Target, PepSY-like domain-containing protein from uncultured *Rikenella* sp.: MKKLFFTLLFGAALGTTVFASPKSVATSDKNAAAIEKTVYTTDPTTLPTQAQAFLRKHFSTLTVHQIKVENEAEGREYDVKLAGGCEIDFDHRGEWTQVDCGRTAVPTSVLPERIARYVADHYPRQFVVSIERDADKYEVELSDKTDLEFDLRGDFLRID
Starting binder: SALELFLYLLRQVIAANGGTVESGEQLMQFILQAYELFWDAQDPENARRRHRRKHWRRYGRPR

Here is the predicted structure of the unmutated complex.
């Protein structure tokens, strides 16, 4: 039931609503994102090219359920919700800042090699459900809710 | 059910925005906004992690 509900809702709405409106809908997706603080879409071409490439590389088989575009003073930000439960944040350049897969595994291909190796070696019964990066570190959450920090080289810093 | 929860959330979104739907584009925005609320209802940790991320992006890290 839950999977059928999502399929019916997004299949019907996505296929018709974006193209049903006249000129204003096609033009206003990009213009609305530029003018309003928060705009929603399902069209992946709304994302920066780098973010689109990231999705193709690591999440190629998953349908985009929702894209949220936020116009902040420091730049445009993007939140992408995918089929299967992953949510990805991108900055204005299209560089990811968080990959959050809820209770499922973040694809290993997303993880820096040293981080993936450390988790496999020290937490062999766990998997990464969320990874976040900023200017100075990575923050990783495991399936048992353990929080780990790594530096930008991927070297372990501490357990939180 | 999942449909009942989603329709409830959609009604709340429409009510919060004046109680009327004036275009197909506006309806799509309301549907997607309700979907975000529905997404968060599936797992409380989704909302917690997203709120933490938004705080850091808007207010910066303390250090």
């Amino acid at each position: 039931m839950k999977k059928l509900f999502f399929t019916l809702l997004f299949g019907a709405a996505l296929g018709t609503t974006v193209f049903a409106s006249p000129k204003s809908v096609a033009t206003s997706d990009k213009n609305a994102a530029a003018i309003e603080k928060t705009v929603y879409t399902t069209d992946p071409t709304t994302l920066p090219t780098q973010a689109q490439a990231f999705l193709r590389k690591h999440f190629s088989t998953l349908t985009v359920h929702q894209i949220k575009v936020e116009n902040e003073a420091e730049g445009r930000e993007y939140d992408v919700k995918l089929a299967g439960g992953c949510e990805i944040d991108f900055d204005h350049r299209g560089e990811w800042t968080q990959v959050d897969c809820g209770r499922t595994a973040v694809p290993t291909s997303v993880l820096p090699e040293r981080i993936a190796r450390y988790v496999a070696d020290h937490y062999p019964r766990q998997f990464v459900v969320s990874i976040e990066r900023d200017a100075d570190k990575y923050e990783v959450e495991l399936s048992d809710k353990t929080d780990l920090e790594f530096d930008l080289r991927g070297d372990f810093l501490r357990i939180d | 059910s999942a449909l009942e929860l989603f329709l409830y959330l959609l009604r709340q979104v429409i009510a919060a925005n004046g109680g009327t739907v004036e275009s197909g584009e506006q309806l799509m925005q309301f549907i997607l906004q309700a979907y975000e609320l529905f997404w968060d209802a599936q797992d409380p940790e989704n909302a917690r992690r997203r709120h933490r991320r938004k705080h850091w992006r808007r207010y910066g890290r303390p250090r």

All structures and binding effects described here are computed predictions; none has been measured in a laboratory.

F6I/R50Y replaces a phenylalanine in the binder's first helix and an arginine in its third. Predicted effect of the pair: neutral for binding, so the starting design remains the reference. Phe6 packs against Phe5 and Leu9 of the target, and the smaller Ile6 holds no steady contact there. Arg50 forms a salt bridge with target Glu87 but sits near the like-charged Lys81. Tyr50 instead hydrogen-bonds to Lys68 and Glu70 and packs against Lys68. The binder also shifts in its pose. New contacts may offset lost ones, but the pair cannot show how much each substitution contributes.

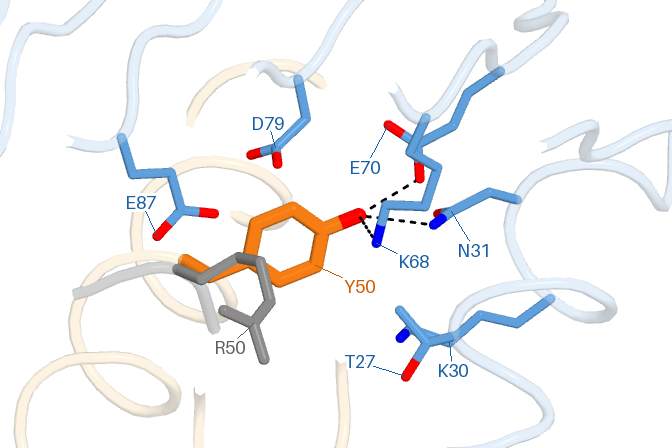
R50Y, with the old side chain in gray, the new one in orange and target residues including Lys68, Glu70 and Glu87 in blue; the old binder is laid onto the new pose. Each close-up shows one of several predicted models, with close polar atoms joined by dashes; some don't hold up in repeat predictions, and the text doesn't count them.

L32R/R61G changes a leucine in the middle of helix 2 and an arginine in the loop near the binder's C-terminus. The variant is predicted to engage the target far less tightly than the best design so far, and it is not carried forward. Leu32 packs against target residues Phe10, Tyr40, Thr41, Thr42 and Gln66, while its backbone hydrogen-bonds to Gln66. Arg61 forms salt bridges with target Asp134 and Glu139. The variant's modelled placement is too uncertain to supply reliable new contacts. A charged side chain probably suits the largely nonpolar surroundings of Leu32 poorly, although the loss of Arg61 may also contribute.

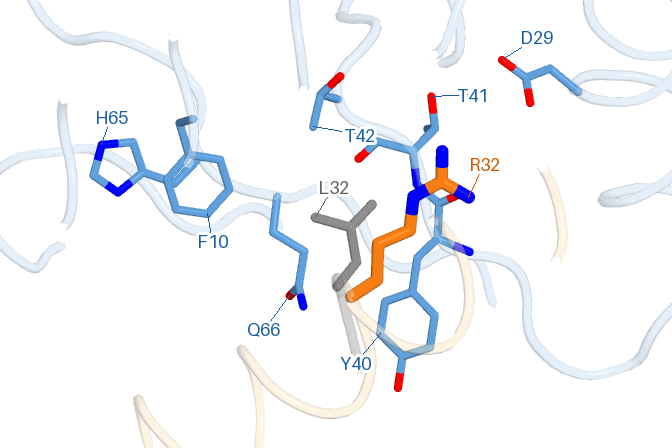
L32R, with the variant laid onto the earlier design's pose and target residues Phe10, Tyr40, Thr41, Thr42 and Gln66 among those drawn.

N17R places a positive charge near the end of helix 1. Against the best design so far, the computed ranking is equivalent, and the reference is unchanged. Neither Asn17 nor Arg17 makes a steady contact with the target, which fits the small effect. Elsewhere, the binder's Phe6 gains packing against target Phe10, while Arg53 loses its salt bridge with Glu87 and Arg57 loses its salt bridge with Glu77. These distant changes do not add up to a clear predicted gain or loss.

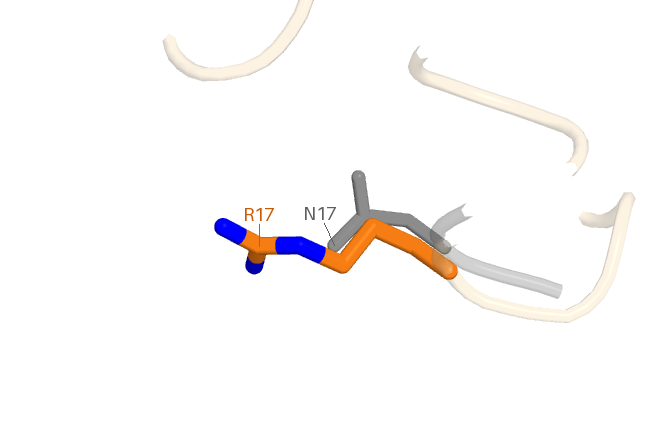
N17R, shown without target residues because none lies close enough to be drawn.

E36Q/Y59H alters one residue in helix 2 and another in helix 3. With both substitutions, the binder is expected to end up binding far worse, and the starting design stays in place. Glu36 hydrogen-bonds to target Tyr40, packs against Lys68 and forms salt bridges with Lys68 and Lys81. Tyr59 has no steady target contact. Gln36 is similar in size to glutamate but carries no charge, so weaker attraction to the two lysines is a plausible part of the loss. The variant lacks a reliable modelled pose, however, and the effect of Y59H is not separated.

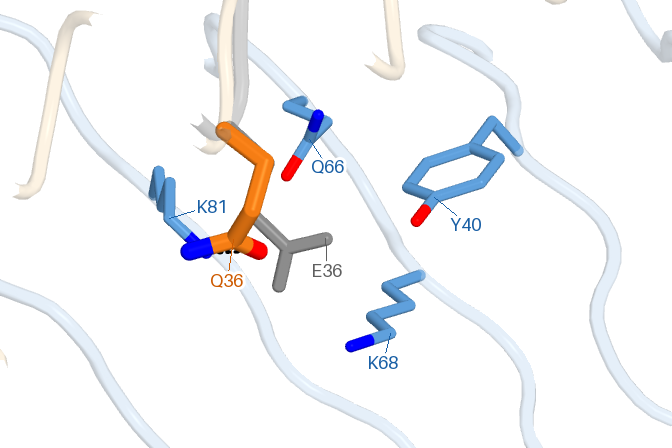
E36Q, with target residues Tyr40, Gln66, Lys68 and Lys81 drawn.

Q42W/D43W introduces two tryptophans where helix 2 gives way to a loop. The predicted effect is unfavorable for binding, and neither substitution is kept. Gln42 has no steady target contact, whereas Trp42 packs against Lys2. Asp43 forms a salt bridge with target Arg103; Trp43 gives this up and packs against Lys2, Gly84 and Gly85. Other salt bridges disappear too, from Glu36 to Lys81 and from Arg53 to Glu87. One likely reason for the decline is that added aromatic surface does not replace the lost charge pairing, even though the tryptophans do touch the target.

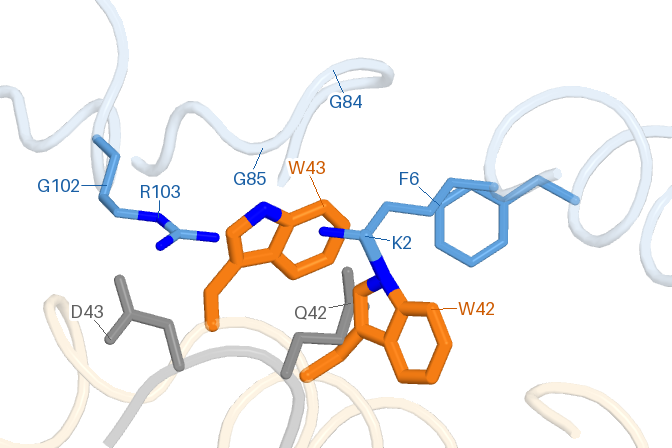
Q42W and D43W, with target residues Lys2, Gly84, Gly85 and Arg103 among those drawn.

L3W enlarges a hydrophobic side chain near the start of helix 1. The variant is predicted to engage the target about as tightly as the best design so far, which remains unchanged. Leu3 packs against target Phe5, and Trp3 keeps that contact while adding Leu9. At the same time, the binder's Tyr35 loses its packing against Phe6, and Arg53 loses its salt bridge with Glu87. The larger aromatic side chain appears to be tolerated here, but its extra local contact brings no clear predicted advantage.

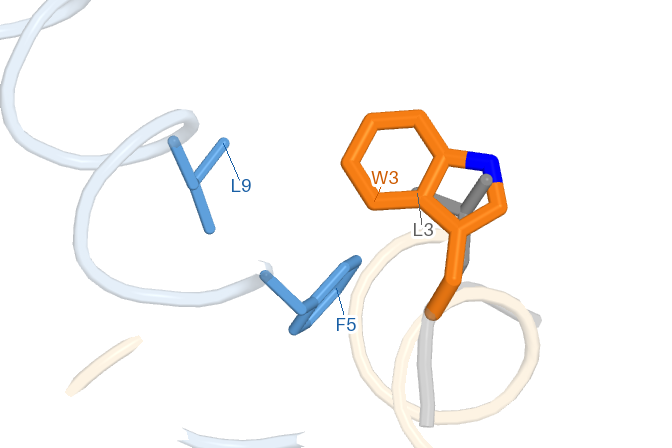
L3W, with target residues Phe5 and Leu9 drawn.

Y35F/E36D makes two conservative changes side by side in helix 2. The modelled comparison with the best design so far comes out equivalent, so neither is carried forward. Tyr35 packs against target residues Phe6, Phe10, His65, Gln66 and Lys81 and hydrogen-bonds to His65. Phe35 retains the packing but, without a hydroxyl group, loses the hydrogen bond. Asp36 retains the hydrogen bond to Tyr40 and the salt bridges with Lys68 and Lys81, although it also lies near the like-charged Asp79. Preserving the aromatic ring and the negative charge probably accounts for the small combined effect.

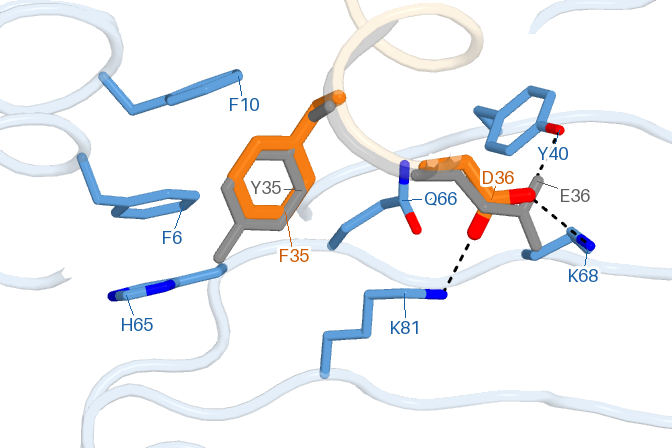
Y35F and E36D, with target residues including Tyr40, His65, Lys68 and Lys81 drawn.

Q29M/Y35W changes two contact residues in helix 2. As for this pair, the binder is predicted to end up binding far worse, and the starting design is retained. Gln29 packs against target Tyr40 and hydrogen-bonds to its backbone, while Tyr35 combines broad packing with a hydrogen bond to His65. Methionine cannot reproduce glutamine's polar interaction, and tryptophan is bulkier than tyrosine. Either difference could contribute, but the variant has no reliable pose from which to judge the new contacts, and the pair does not isolate a cause.

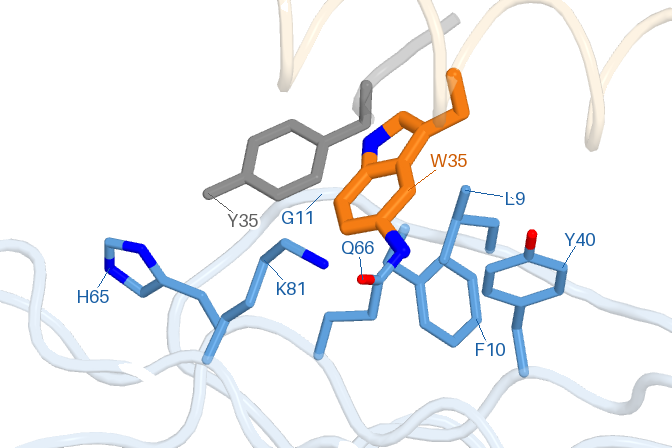
Y35W, with target residues including Phe10, Tyr40, His65, Gln66 and Lys81 drawn.

E36D/E45Y shortens an acidic side chain in helix 2 and replaces another with tyrosine in helix 3. The predicted effect is favorable for binding, and both substitutions enter the new best design. Asp36 preserves the hydrogen bond to target Tyr40, the packing against Lys68 and the salt bridges with Lys68 and Lys81, and it adds packing against Tyr40. Glu45 pairs with Lys145 but sits near the like-charged Glu141; Tyr45 gives up the salt bridge and packs against Lys145. Removing a negative charge near Glu141 may help. The pose also shifts, and the two contributions are not separated.

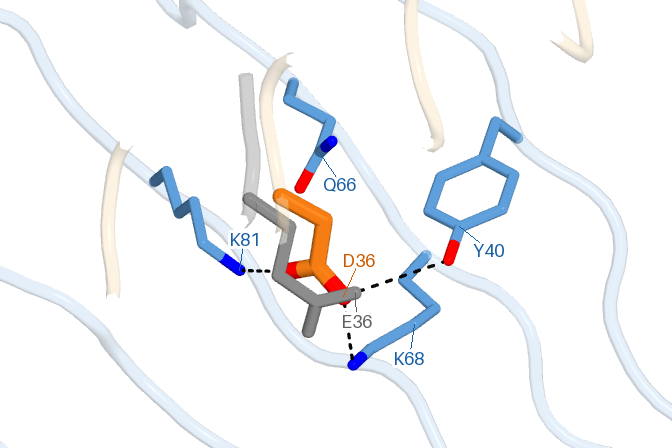
E36D, with target residues Tyr40, Gln66, Lys68 and Lys81 drawn.

N17R is now tested again, this time alongside Asp36 and Tyr45. The variant is predicted to engage the target about as tightly as the best design so far, and Asn17 stays. Asn17 still has no steady contact, while Arg17 packs against target Ile35 and the pose shifts. The new contact brings no clear computed benefit. A charged arginine gains little obvious chemical advantage from a nonpolar isoleucine, which is consistent with the neutral result.

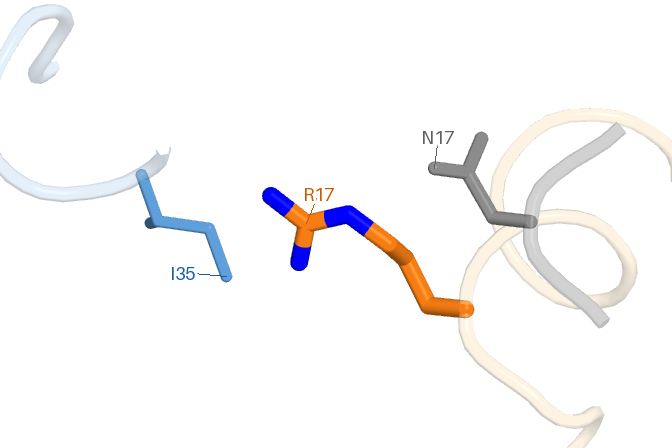
N17R in the updated design, with target residue Ile35 drawn.

R50Y/K54R changes two basic positions in helix 3. Compared with the best design so far, this variant is computed to be far worse, and both original residues are retained. In the current design, Arg50 packs against and forms salt bridges with target Glu87 and Asp100, while Tyr50 has no steady contact. Lys54 pairs with Glu70 and Asp89; Arg54 pairs with Glu72 and Glu74 instead. Arg53 also loses salt bridges with Glu132 and Glu139. Loss of positive charge at position 50 is a plausible contributor, but the shifted pose and the second substitution leave its share unknown.

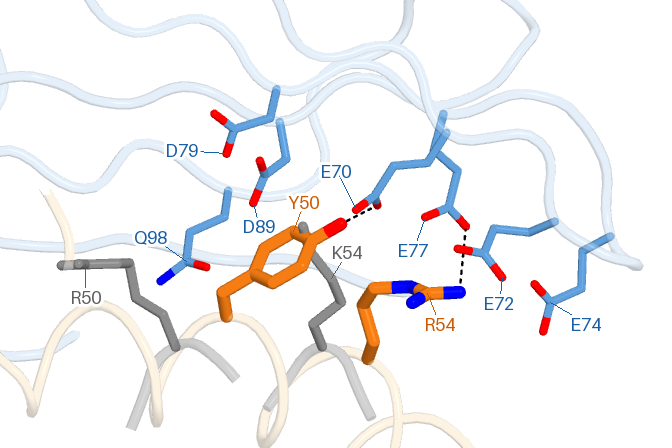
R50Y and K54R, with target residues including Glu70, Glu72, Glu74 and Asp89 drawn.

M28T/K54D combines a polar replacement in helix 2 with a charge reversal in helix 3. The binder is predicted to end up binding worse, so the best design so far does not change. Neither Met28 nor Thr28 makes a steady contact. Lys54 forms salt bridges with target Glu70 and Asp89, whereas Asp54 loses them and lies near the like-charged Asp89. Repulsion at this acidic site is a likely contributor, though M28T is not tested separately. The pose shifts as well, and Arg57 loses its salt bridge with Asp89.

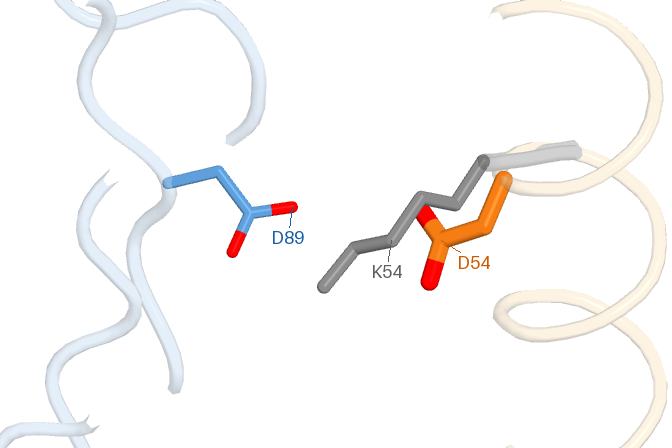
K54D, with the old binder laid onto the new pose and target residue Asp89 drawn.

Y45F/Y59L removes a hydroxyl group at one helix 3 position and an aromatic ring at another. The predicted effect is strongly unfavorable for binding, and both tyrosines remain. Phe45 keeps Tyr45's packing against target Lys145. Tyr59 only grazes Glu72, and Leu59 has no steady contact. The larger changes lie elsewhere: Arg49 loses its hydrogen bond to Ser130, and Arg50 loses its packing and salt bridge with Asp100. The local contacts do not explain why such modest replacements are accompanied by so large a predicted loss.

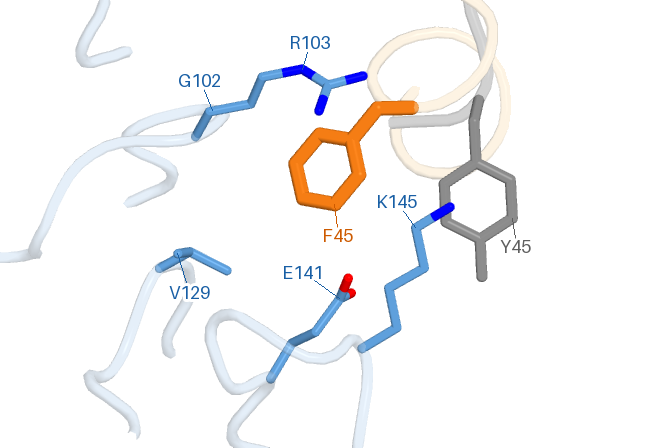
Y45F, with target residues including Arg103, Glu141 and Lys145 drawn.

Q29G strips the side chain from a contact residue in helix 2. This variant is predicted to engage the target far less tightly than the best design so far, and Gln29 stays. Gln29 packs against target Tyr40 and hydrogen-bonds to its backbone; Gly29 makes no steady contact. The binder's Leu3 gains packing against Phe5, but this does not rescue the computed result. Because the substitution stands alone, the loss can be assigned to it. Glycine removes the polar side chain and also tends to loosen a helix, so either effect could be responsible.

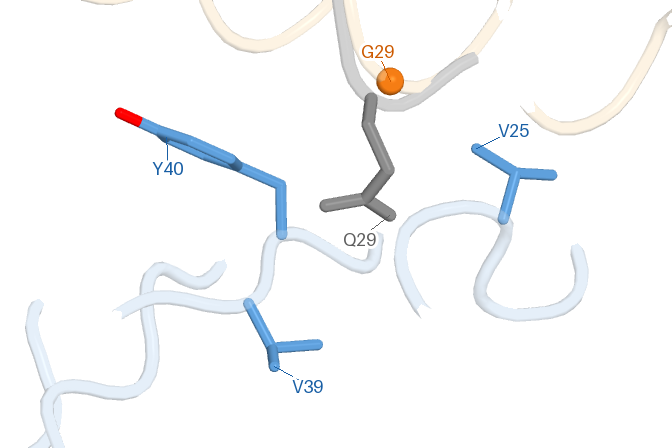
Q29G, with target residues Val25, Val39 and Tyr40 drawn.

E25A/D36Y removes two acidic side chains from helix 2. The computed ranking against the best design so far is far worse, and neither substitution is kept. Glu25 has no steady target contact in this design. Asp36, by contrast, hydrogen-bonds to target Tyr40 and forms salt bridges with Lys68 and Lys81. Tyr36 lacks the negative charge needed to maintain those salt bridges, which is a probable contributor to the loss. The variant's pose is too uncertain to establish its replacement contacts, and E25A cannot be excluded as a second factor.

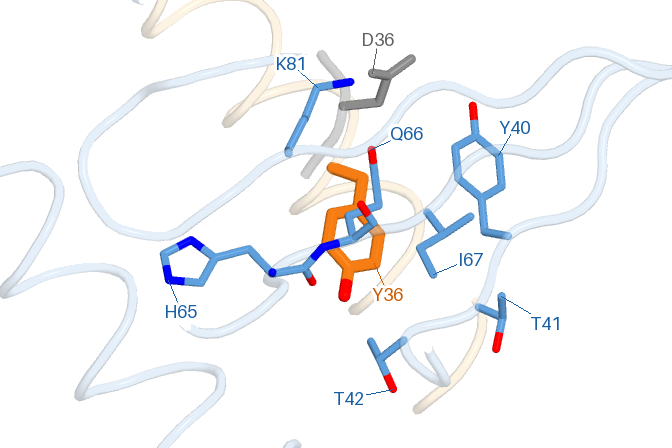
D36Y, with the variant laid onto the earlier design's pose and target residues including Tyr40, Gln66 and Lys81 drawn.

Q29N/Q33H modifies two polar positions that face target Tyr40 from helix 2. With this pair, the binder is expected to end up binding about as well as before, and the reference is unchanged. Asn29 only grazes Tyr40 and lacks Gln29's hydrogen bond to its backbone, while His33 preserves Gln33's packing against the same residue. The pose shifts, with the binder's Leu3 gaining packing against Phe5 and Arg49 losing contacts with Asp100 and Ser130. Retaining polar side chains may help this pair remain tolerable, although gains elsewhere could also compensate.

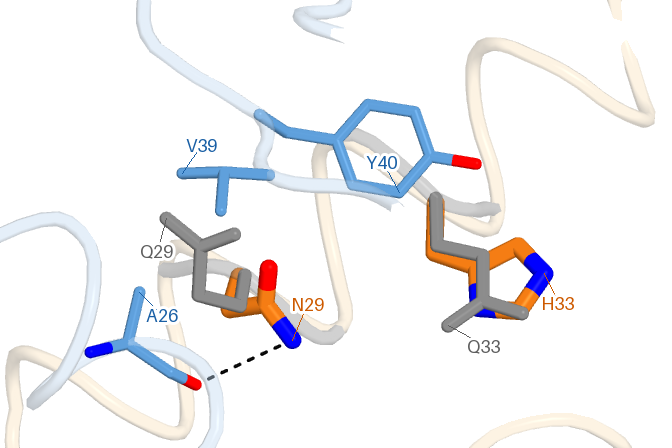
Q29N and Q33H, with target residues Ala26, Val39 and Tyr40 drawn.

Q33I/R58H introduces a hydrophobic side chain in helix 2 and replaces an arginine in helix 3. The predicted effect is strongly unfavorable for binding, and both original residues stay. Ile33 keeps the packing against target Tyr40 and adds Pro22. Arg58 forms salt bridges with Glu70, Glu72 and Glu77, whereas His58 packs against Glu72 and hydrogen-bonds to Glu74 and Glu77. Histidine is less reliably charged than arginine, so weaker attraction to this acidic cluster may contribute. The pair does not exclude a cost from Q33I, and Lys54 also loses its salt bridge with Asp89.

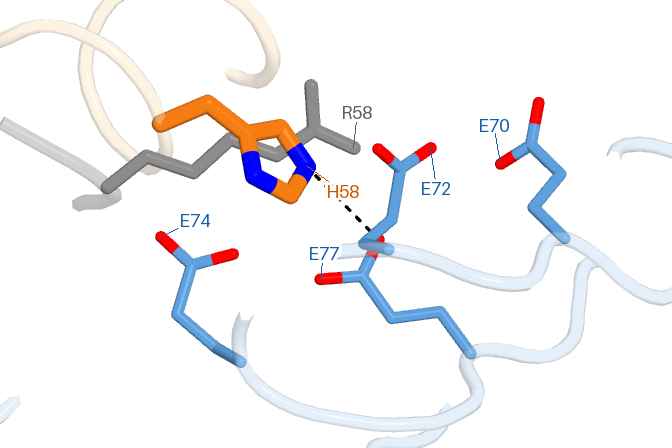
R58H, with target residues Glu70, Glu72, Glu74 and Glu77 drawn.

M28R places a positive charge in helix 2. The variant is predicted to engage the target more tightly than the best design so far, and Arg28 is carried forward. Met28 has no steady contact, and Arg28 only skims target Tyr40 and Thr41. As the pose shifts, the binder's Asn46 gains a hydrogen bond to Asp100 and Arg50 gains packing against Gln98. Asp36 is no longer crowded by the like-charged Asp79, but Arg49 loses its salt bridge with Asp100. The substitution stands alone, so the predicted gain belongs to it, yet these mixed contacts do not clearly explain how it arises.

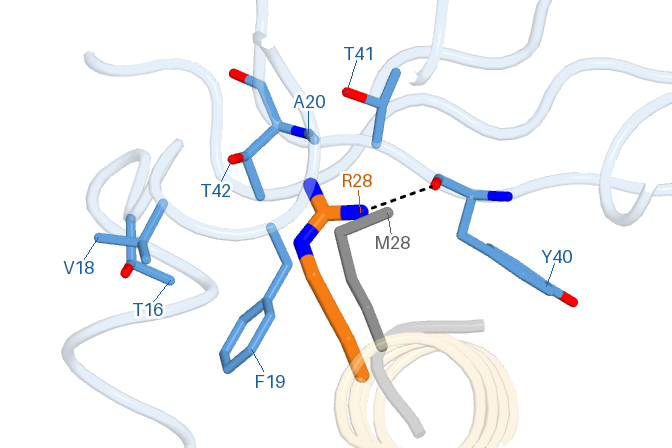
M28R, with target residues including Phe19, Tyr40, Thr41 and Thr42 drawn.

The overall best design carries M28R/E36D/E45Y relative to the starting binder and is predicted to bind far better than it: SALELFLYLLRQVIAANGGTVESGEQLRQFILQAYDLFWDAQDPYNARRRHRRKHWRRYGRPR

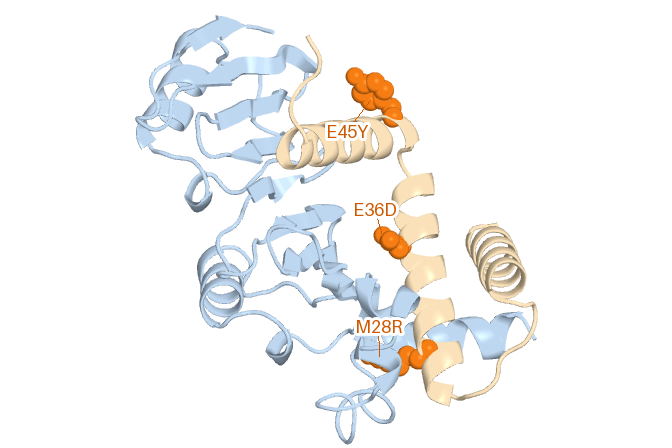
The whole final complex, with the target in pale blue, the binder in pale orange and the side chains that differ from the start as orange spheres.

The predictions favor a binder that matches this target's separate basic, acidic and mixed polar–nonpolar patches. In helix 2, position 36 appears to need a negative charge facing target Lys68 and Lys81. Aspartate and glutamate both supply it, while the pairs containing glutamine or tyrosine there fare far worse. Position 29 favors a polar side chain facing Tyr40; glycine is clearly disfavored, whereas asparagine is tolerated alongside Q33H. Leu32 packs against Tyr40 and Thr41, and the poor result for L32R/R61G cautions against placing a charge there. Tyr35 contacts His65 and Gln66, and phenylalanine appears acceptable in its place when paired with E36D.

Helix 3 carries the positive charges. Arg50, Arg53, Lys54, Arg57 and Arg58 meet an acidic surface that includes Glu70, Glu72, Glu77, Glu87, Asp89, Asp100, Glu132 and Glu139. The predictions favor keeping this basic character and avoiding an acid at position 54, although the position 54 and 58 variants all include a second change. Position 50 depends on context: tyrosine is tolerated with F6I in the starting design but accompanies a large loss with K54R later. Asp43 is worth keeping opposite Arg103, since replacing it together with Gln42 by tryptophans is unfavorable.

Helix 1 is more forgiving, with L3W and N17R each neutral on its own. Arg28 is favored despite its slight direct contact, and Tyr45 is favored only as part of a pair with Asp36. Both are reminders that a predicted gain need not come with an obvious new contact at the substituted position.